# Edits to a minibinder against a Paenibacillus CarD-like protein

The target is a CarD-like/TRCF RNAP-interacting domain-containing protein from Paenibacillus, possibly a single domain of it.

Target sequence: MFAVNEYVIYGSNGVCQIKDICTPPGVEGDRKYYLLNPIYLKGTTIYTPIDNIKVIMRSIISREESERLISRIPSIDVTWISNDKAREASCKQAIGTGDTVEWIKVIKAMLHKKREQNGLGKKLRQSDERLLSSASENLHGELAIALDIPKEEVEEYIENRIGQYE

Starting minibinder: MSEEEFKKELLEALQGMKDGNSEVEFPGRIKIPLLGEPLSEERYQELKEKVENASFEELEEVKKEVMKEIYRLSEQQ

Backbone model:
Amino acid sequence: MFAVNEYVIYGSNGVCQIKDICTPPGVEGDRKYYLLNPIYLKGTTIYTPIDNIKVIMRSIISREESERLISRIPSIDVTWISNDKAREASCKQAIGTGDTVEWIKVIKAMLHKKREQNGLGKKLRQSDERLLSSASENLHGELAIALDIPKEEVEEYIENRIGQYE
Amino acid sequence: MSEEEFKKELLEALQGMKDGNSEVEFPGRIKIPLLGEPLSEERYQELKEKVENASFEELEEVKKEVMKEIYRLSEQQ
């Protein structure tokens, strides 16, 4: 059970803040929903049942956990899935898990491929760029809250501690 | 929002419910997860016709019926 004003990760939507626990208009009975605001997507509201078991919902990791996670980034192994459709499905699933290690796997795989493609004068596929962006936004957004720094400073923070995402 | 834009958003939500999408967006930038089984083809067609054929006076009641289905699917696991 999460409290009002608590920050949570809500599936692939990333960091949200719980604004209310309520029974929305039109819901029969007294069934309770969380009212969530994604903090990096202004103007959007999410209603989700408090007993939702299909979409992951978890607390933001602590500062200590954030530091440990960052230190682990170099040791997280990744593989490239060559089939475009299979890769997209796998990455979408990984992003939806809400697991920071899974997000890092997507980011590292895409950044490695992007560097490889750039060396050949090529660009990453547009669908791969969107997946990279989605995973990066979620990871950086959570770390920003956990570390209490602006989201735009998170990438530099990570690089100062471990170098690049390789 | 215009009547036509509002109907379009309701029809998109209905399509998402039929297709088994993991969420729908309802007018006003409200997202609701769809956790249950997709809307049946029969029920989808019934609601689609109601939205498409709704007069200005009927639109609020049709909206409420679509909302009830969204919440039903959001509570079905």

All structures and changes in binding described here were predicted by computation, and none was measured.

## 1. L35Q

Leu35, in a binder loop, rested against the target's Pro49, Asn52 and Lys54, and its backbone hydrogen-bonded to Lys54. L35Q substituted a polar amide of similar size.

The edit was predicted to be harmless, and the starting design remained the current lead. Gln35 still touched Asn52 and Lys54 but left Pro49. The backbone bond to Lys54 passed to the binder's Leu34, and the binder's Tyr71 reached the target's Tyr47. These small gains may have offset the losses.

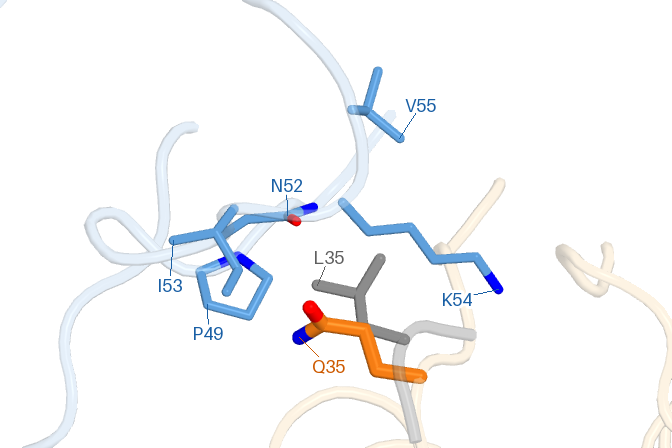
L35Q beside the target's Pro49, Asn52 and Lys54, with the old side chain in gray, the new one in orange and target residues in blue. Dashes in these pictures mark polar contacts in a single prediction; the description keeps to bonds found in a majority of the models.

## 2. R29F/K31F/M67F

This mutant introduced phenylalanine at three binder positions. Arg29, on the second strand, lay against the target's Gly43 and hydrogen-bonded to Thr44 and the Lys42 backbone. Its strand neighbor Lys31 touched Thr44. Together they paired backbone to backbone with the target's Thr45 and Tyr47. Met67, on the third helix, only grazed the target's Pro25.

The mutant ranked worse and could not be placed reliably on the target. Rigid rings may suit this polar strand edge less well than flexible, charged chains, although no single edit could be blamed.

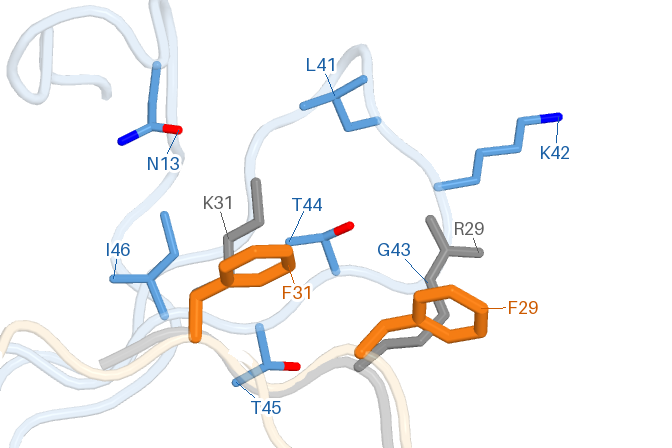
R29F and K31F along the target's Lys42, Gly43, Thr44 and Thr45.

## 3. Y71E

From the binder's third helix, Tyr71 nestled among the target's Pro24, Gly26, Val27 and Tyr33. Y71E exchanged its ring for a carboxylate.

Glutamate came out behind in the prediction, and the binding geometry became uncertain. This largely nonpolar patch probably favors a broad hydrophobic side chain, whereas a charge would shed water there with little compensation.

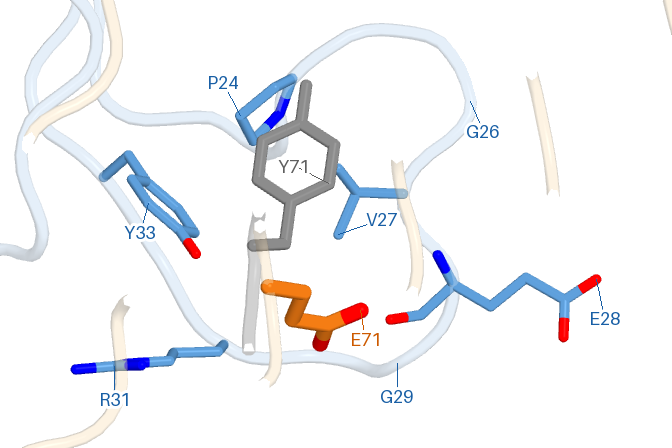
Y71E near the target's Pro24, Gly26, Val27 and Tyr33.

## 4. K31L

The binder's Lys31 leaned on the target's Thr44 while its backbone bonded to Thr45 and Tyr47. K31L made the side chain shorter, branched and uncharged.

The prediction marked this edit as harmful and offered no dependable arrangement of the complex. Leucine can form the same backbone bonds, so the original contacts did not explain the loss. Lysine's reach, flexibility or charge may have mattered.

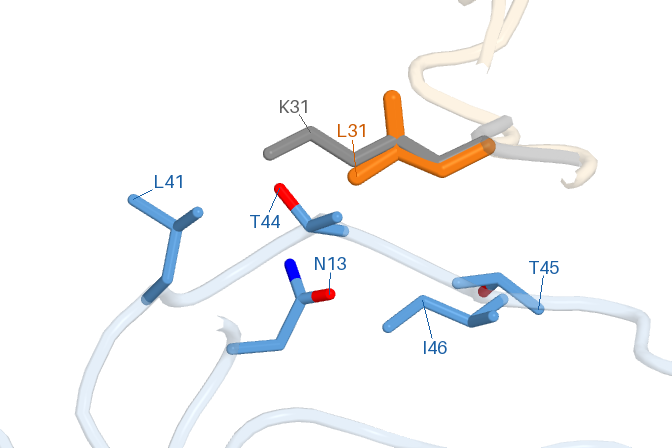
K31L beside the target's Thr44, Thr45 and Ile46.

## 5. L35D

L35D placed a short acidic side chain in the binder loop, where Leu35 met the target's Pro49, Asn52 and Lys54.

It ranked worse than the current lead, with no trustworthy model of the bound state. A salt bridge to Lys54 might have seemed plausible, but a charge close to the backbone is costly to shield from water. Since glutamine had been tolerated, the likely problem was aspartate's charge or shortness rather than polarity as such.

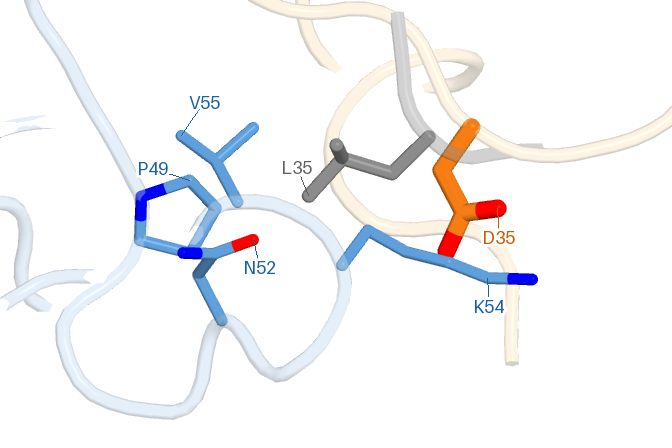
L35D near the target's Pro49, Asn52, Lys54 and Val55.

## 6. L35F

The same binder leucine, against the target's Pro49, Asn52 and Lys54, was replaced with a larger, aromatic side chain in L35F.

This mutant came out ahead and became the current lead. Phe35 lay on Lys54 and Val55, giving up Pro49, Asn52 and the backbone bond to Lys54. The binder's Ser74 also lost its hydrogen bond to the target's Tyr33. Covering the valine and the hydrocarbon stem of the lysine with a flat ring probably outweighed these losses.

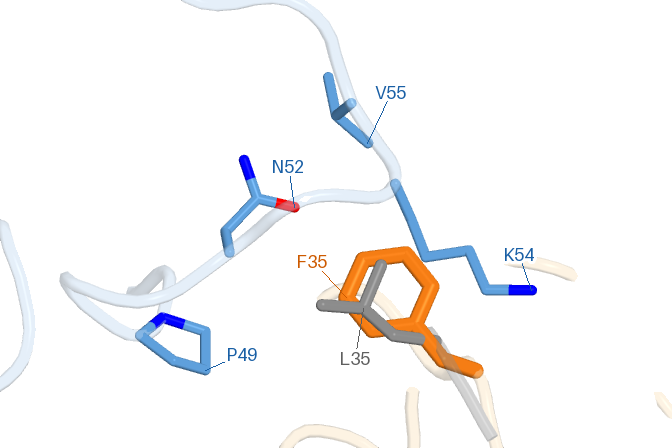
L35F with the target's Pro49, Asn52, Lys54 and Val55.

## 7. Q77Y

In the current lead, the binder's terminal Gln77 hydrogen-bonded to the backbone of the target's Asp51, Ile53 and Lys54, and touched Asn52, Ile53 and Lys54. Q77Y replaced its amide with a phenol ring.

The ranking was essentially unchanged, so the edit was not kept. Tyr77 lay across Pro49, Asp51, Asn52 and Lys54 and hydrogen-bonded to Asp51, while the binder's Phe35 picked up Asn52. Broader packing apparently balanced the lost bonds to the target backbone.

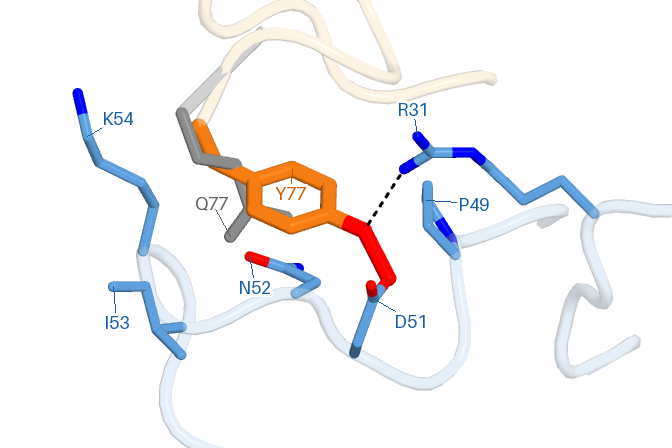
Q77Y beside the target's Pro49 and the loop from Asp51 to Lys54.

## 8. P33E

Pro33, on the binder's second strand, sat against the target's Thr48. P33E put a flexible acid in its place.

The edit was predicted to be very harmful, and the binder no longer had a well-defined position. Proline restricts the backbone and offers a compact nonpolar surface. Glutamate may have loosened the strand, brought charge into a close contact, or both.

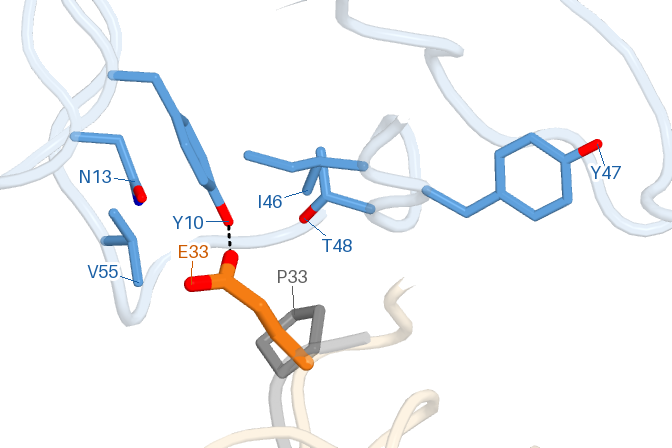
P33E near the target's Ile46, Tyr47 and Thr48.

## 9. I30L/I32Y/S74Y

The binder's Ile30 and Ile32 both pressed on the target's Tyr47, while Ser74, on the third helix, only brushed the target's Tyr33 and Pro49. This mutant changed the first to leucine and the other two to tyrosine.

It fell far behind the current lead, and its placement was unreliable. The new rings may have crowded the space around Tyr47, and removing two β-branched residues may have weakened the strand. The individual effects could not be separated.

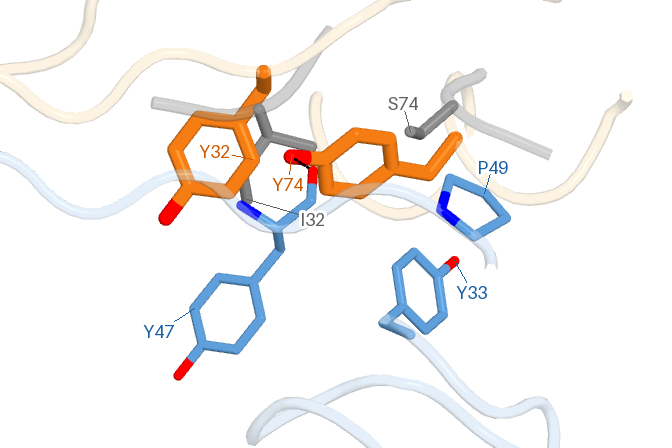
I32Y and S74Y around the target's Tyr33, Tyr47 and Pro49.

## 10. Y71K/E75K/Q77E

These edits altered the charges toward the binder's C-terminus. Tyr71 occupied the target's patch at Pro24, Gly26, Val27 and Tyr33. Glu75 formed a salt bridge with the target's Arg31 and a hydrogen bond with Tyr33, and Gln77 bonded to the backbone of the target's Asp51 loop.

The combination ranked far worse and yielded no credible complex. On the earlier geometry, Lys71 would bring charge to a nonpolar patch, Lys75 would face an arginine, and Glu77 would lack the amide that can donate bonds to backbone carbonyls. Any of these could have contributed.

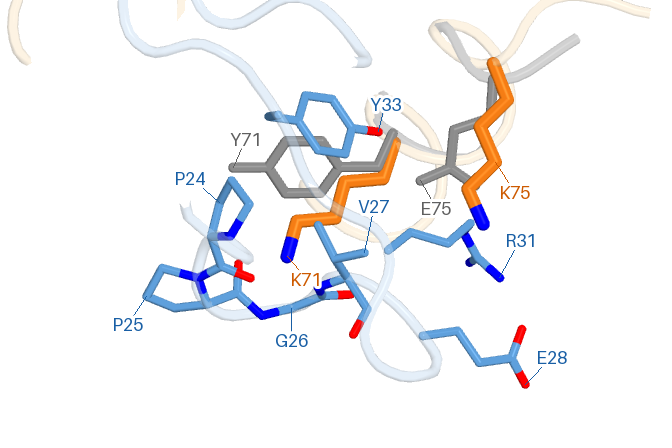
Y71K and E75K, laid onto the earlier design's pose, near the target's Pro24, Val27, Arg31 and Tyr33.

## 11. Y71E

Y71E was tried again, now in the binder carrying Phe35. Tyr71 still contacted the target's Pro24, Gly26, Val27 and Tyr33.

This time the mutant came out far behind, again without a reliable bound structure. Phe35 evidently could not make up for exchanging the ring for an acid, which supported the idea that this patch needs nonpolar cover.

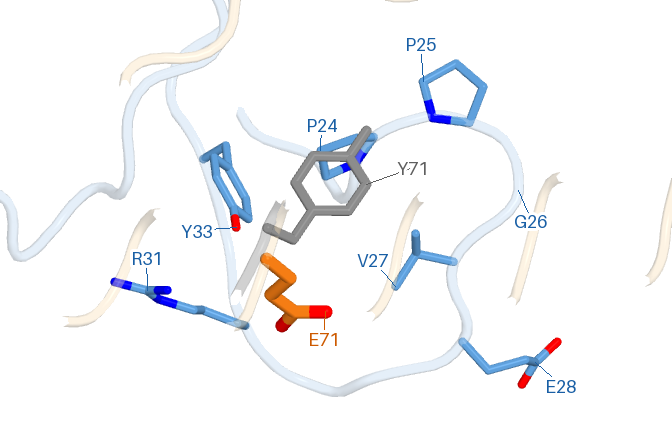
Y71E beside the target's Tyr33 and the loop from Pro24 to Glu28.

## 12. R29E/K31L/I32V

All three edits lay on the binder's second strand. In the current lead, Arg29 touched the target's Gly43, Lys31 touched Thr44, and their backbones paired with Thr45 and Tyr47. Ile32 rested on Tyr47.

The prediction ranked the mutant far worse and left its docking unresolved. K31L had already been harmful alone in the starting design. Reversing the charge at position 29 or shortening position 32 may have added to the damage, but neither was tested separately.

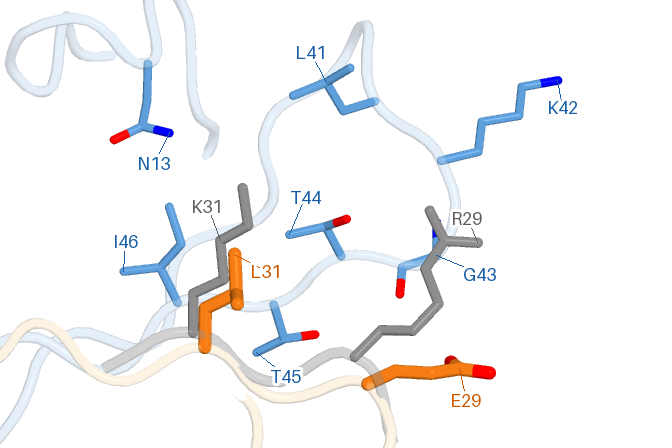
R29E and K31L along the target's stretch from Leu41 to Ile46.

## 13. Y71F

Y71F removed only the hydroxyl from the binder's Tyr71, whose contacts were the target's Pro24, Gly26, Val27 and Tyr33.

The mutant ranked better and took over as the current lead. Phe71 kept Pro24, Val27 and Tyr33, left Gly26 and reached Tyr47. Elsewhere, the binder's Phe35 gained the target's Pro49 and Met67 gained Pro25, while Gln77 stopped packing against Ile53. The hydroxyl had made no evident hydrogen bond to the target, so removing it probably let the ring settle more favorably into nonpolar surroundings.

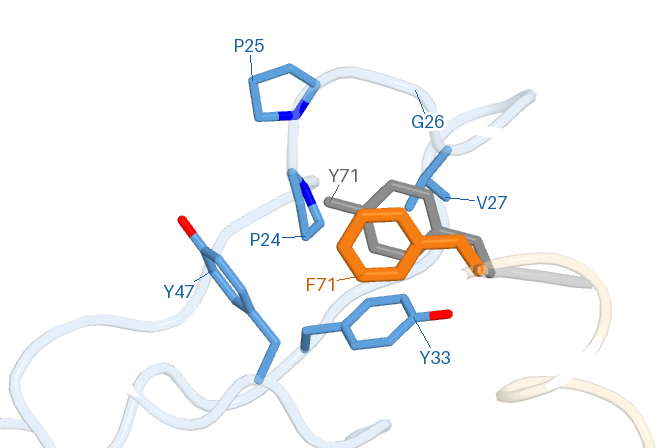
Y71F among the target's Pro24, Val27, Tyr33 and Tyr47.

## 14. R29K

In the current lead, the binder's Arg29 hydrogen-bonded to the target's Thr44 and Lys42 backbone, touched Gly43 and paired with Thr45. R29K kept the positive charge on a smaller group.

The edit was neutral in the prediction and was set aside. Lys29 retained the Gly43 contact and the backbone pairing but lost the bonds to Lys42 and Thr44, suggesting that those bonds contributed little.

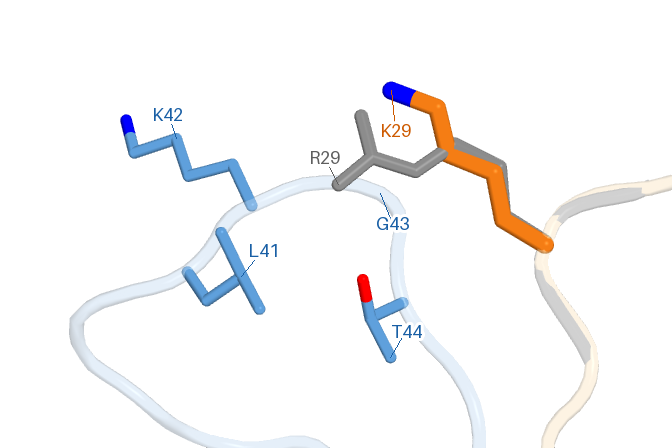
R29K beside the target's Lys42, Gly43 and Thr44.

## 15. E75Q

The binder's Glu75 lay against the target's Arg31 and Tyr33, with a salt bridge to the first and a hydrogen bond to the second. E75Q removed the charge while preserving the shape.

The mutant ranked level with the current lead, which stayed in place. Gln75 merely touched Arg31, and a salt bridge between the binder's Lys68 and the target's Glu28 also disappeared. Such ion pairs may add little when water competes for both partners.

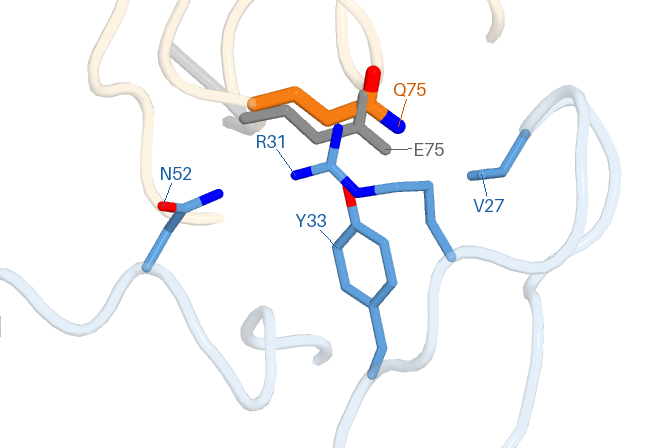
E75Q near the target's Arg31 and Tyr33.

## 16. R29K/I70A/Q76E

Here R29K recurred at the binder arginine that contacted the target's Lys42 through Thr45. It was joined by edits to Ile70, on the third helix, and Gln76, in the tail, neither of which had a persistent contact with the target.

The mutant came out far ahead and became the current lead. Lys29 again kept only Gly43 and the pairing with Thr45, while Ala70 and Glu76 made no lasting target contact. The binder's Phe35 lost the target's Pro49, and Met67 lost Pro25.

These contacts did not explain the gain. Because R29K alone had been neutral, the other edits or the combination presumably mattered. Alanine might have favored the helix or eased its packing, and glutamate might have suited nearby positive charge.

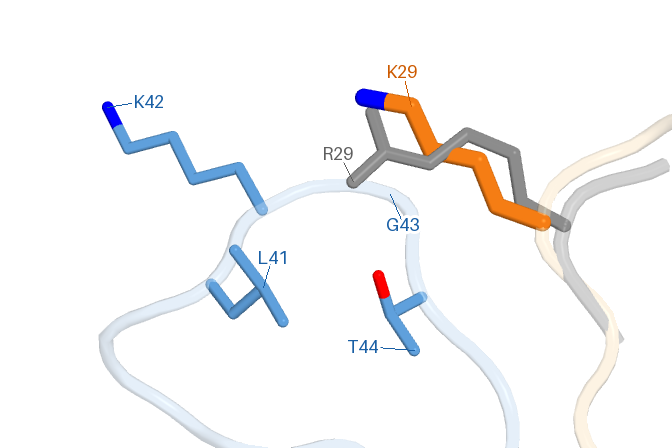
R29K, one of this mutant's edits, near the target's Lys42, Gly43 and Thr44.

## 17. F6W/K63R/E75I

The binder's Phe6 and Lys63, on the first and third helices, did not consistently touch the target. Glu75 still engaged the target's Arg31 and Tyr33. This mutant enlarged the first two side chains and made the third hydrophobic.

Together the edits were predicted to be harmless, and none was adopted. Trp6 and Arg63 stayed out of the interface, while Ile75 touched Arg31 and Pro49. The binder's Glu76 gained a salt bridge to the target's Lys54, but Gln77 lost its Asn52 contact and its bonds to the Asp51 and Ile53 backbone. The tail seemed to have exchanged one set of interactions for a comparable one.

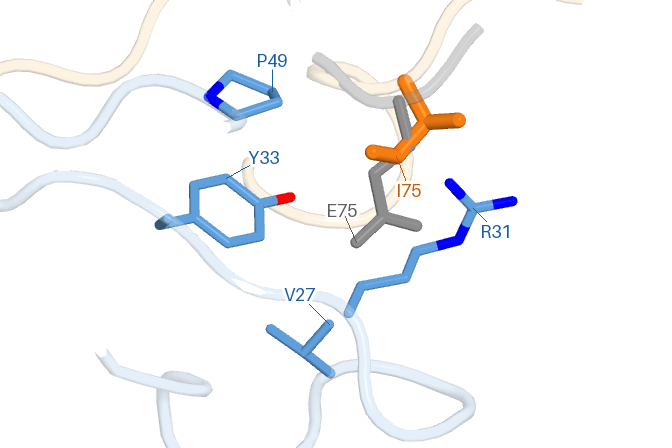
E75I near the target's Arg31, Tyr33 and Pro49.

## 18. S22K

Ser22 lay in a binder loop with no regular target contact. S22K added length and positive charge.

The ranking showed no real change, and the current lead was retained. Lys22 did not engage the target either, which probably explained the lack of effect.

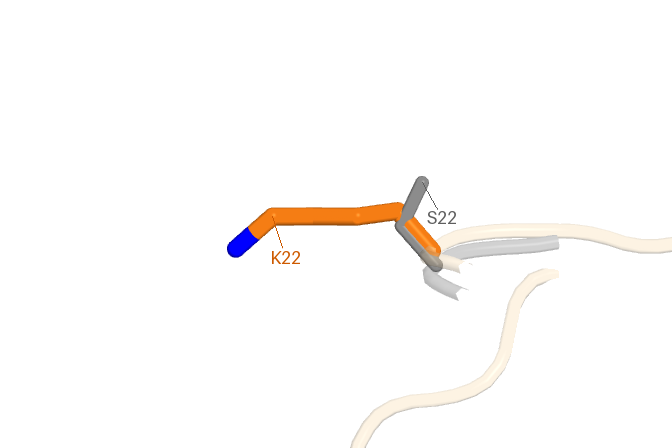
S22K, with no target residue close enough to be drawn.

## The final design

The best design was mutant 16, carrying R29K/L35F/I70A/Y71F/Q76E relative to the start. It ranked far better than the starting binder, and its interface was predicted with confidence.

Final sequence: MSEEEFKKELLEALQGMKDGNSEVEFPGKIKIPLFGEPLSEERYQELKEKVENASFEELEEVKKEVMKEAFRLSEEQ

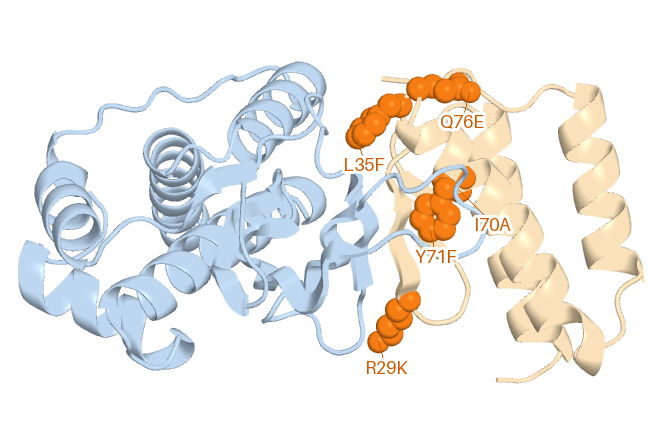
The whole final complex, with the target in pale blue, the binder in pale orange and side chains that differ from the start as orange spheres.

## What the predictions favor against this target

The predictions favored a binder strand paired with the target's Thr45 and Tyr47 through the backbone of positions 29 and 31. Position 29 accepted arginine or lysine, while position 31 preferred lysine to leucine. Ile30 against the target's Tyr47 and Pro33 against Thr48 completed this segment. Mutants that put rings or acids into the strand all ranked worse, though most carried several edits.

Two phenylalanines were favored for nonpolar cover: binder position 35 over the target's Lys54 and Val55, and position 71 among Pro24, Val27, Tyr33 and Tyr47. Acidic residues at either site, or in place of Pro33, were the clearest things to avoid.

The polar rim was more permissive. Binder position 75 did not need its salt bridge to the target's Arg31, and position 77 accepted glutamine or tyrosine beside the Asp51 loop. Ala70 and Glu76 are worth keeping together with Lys29, since that combination brought the largest predicted gain, although its cause remained unresolved.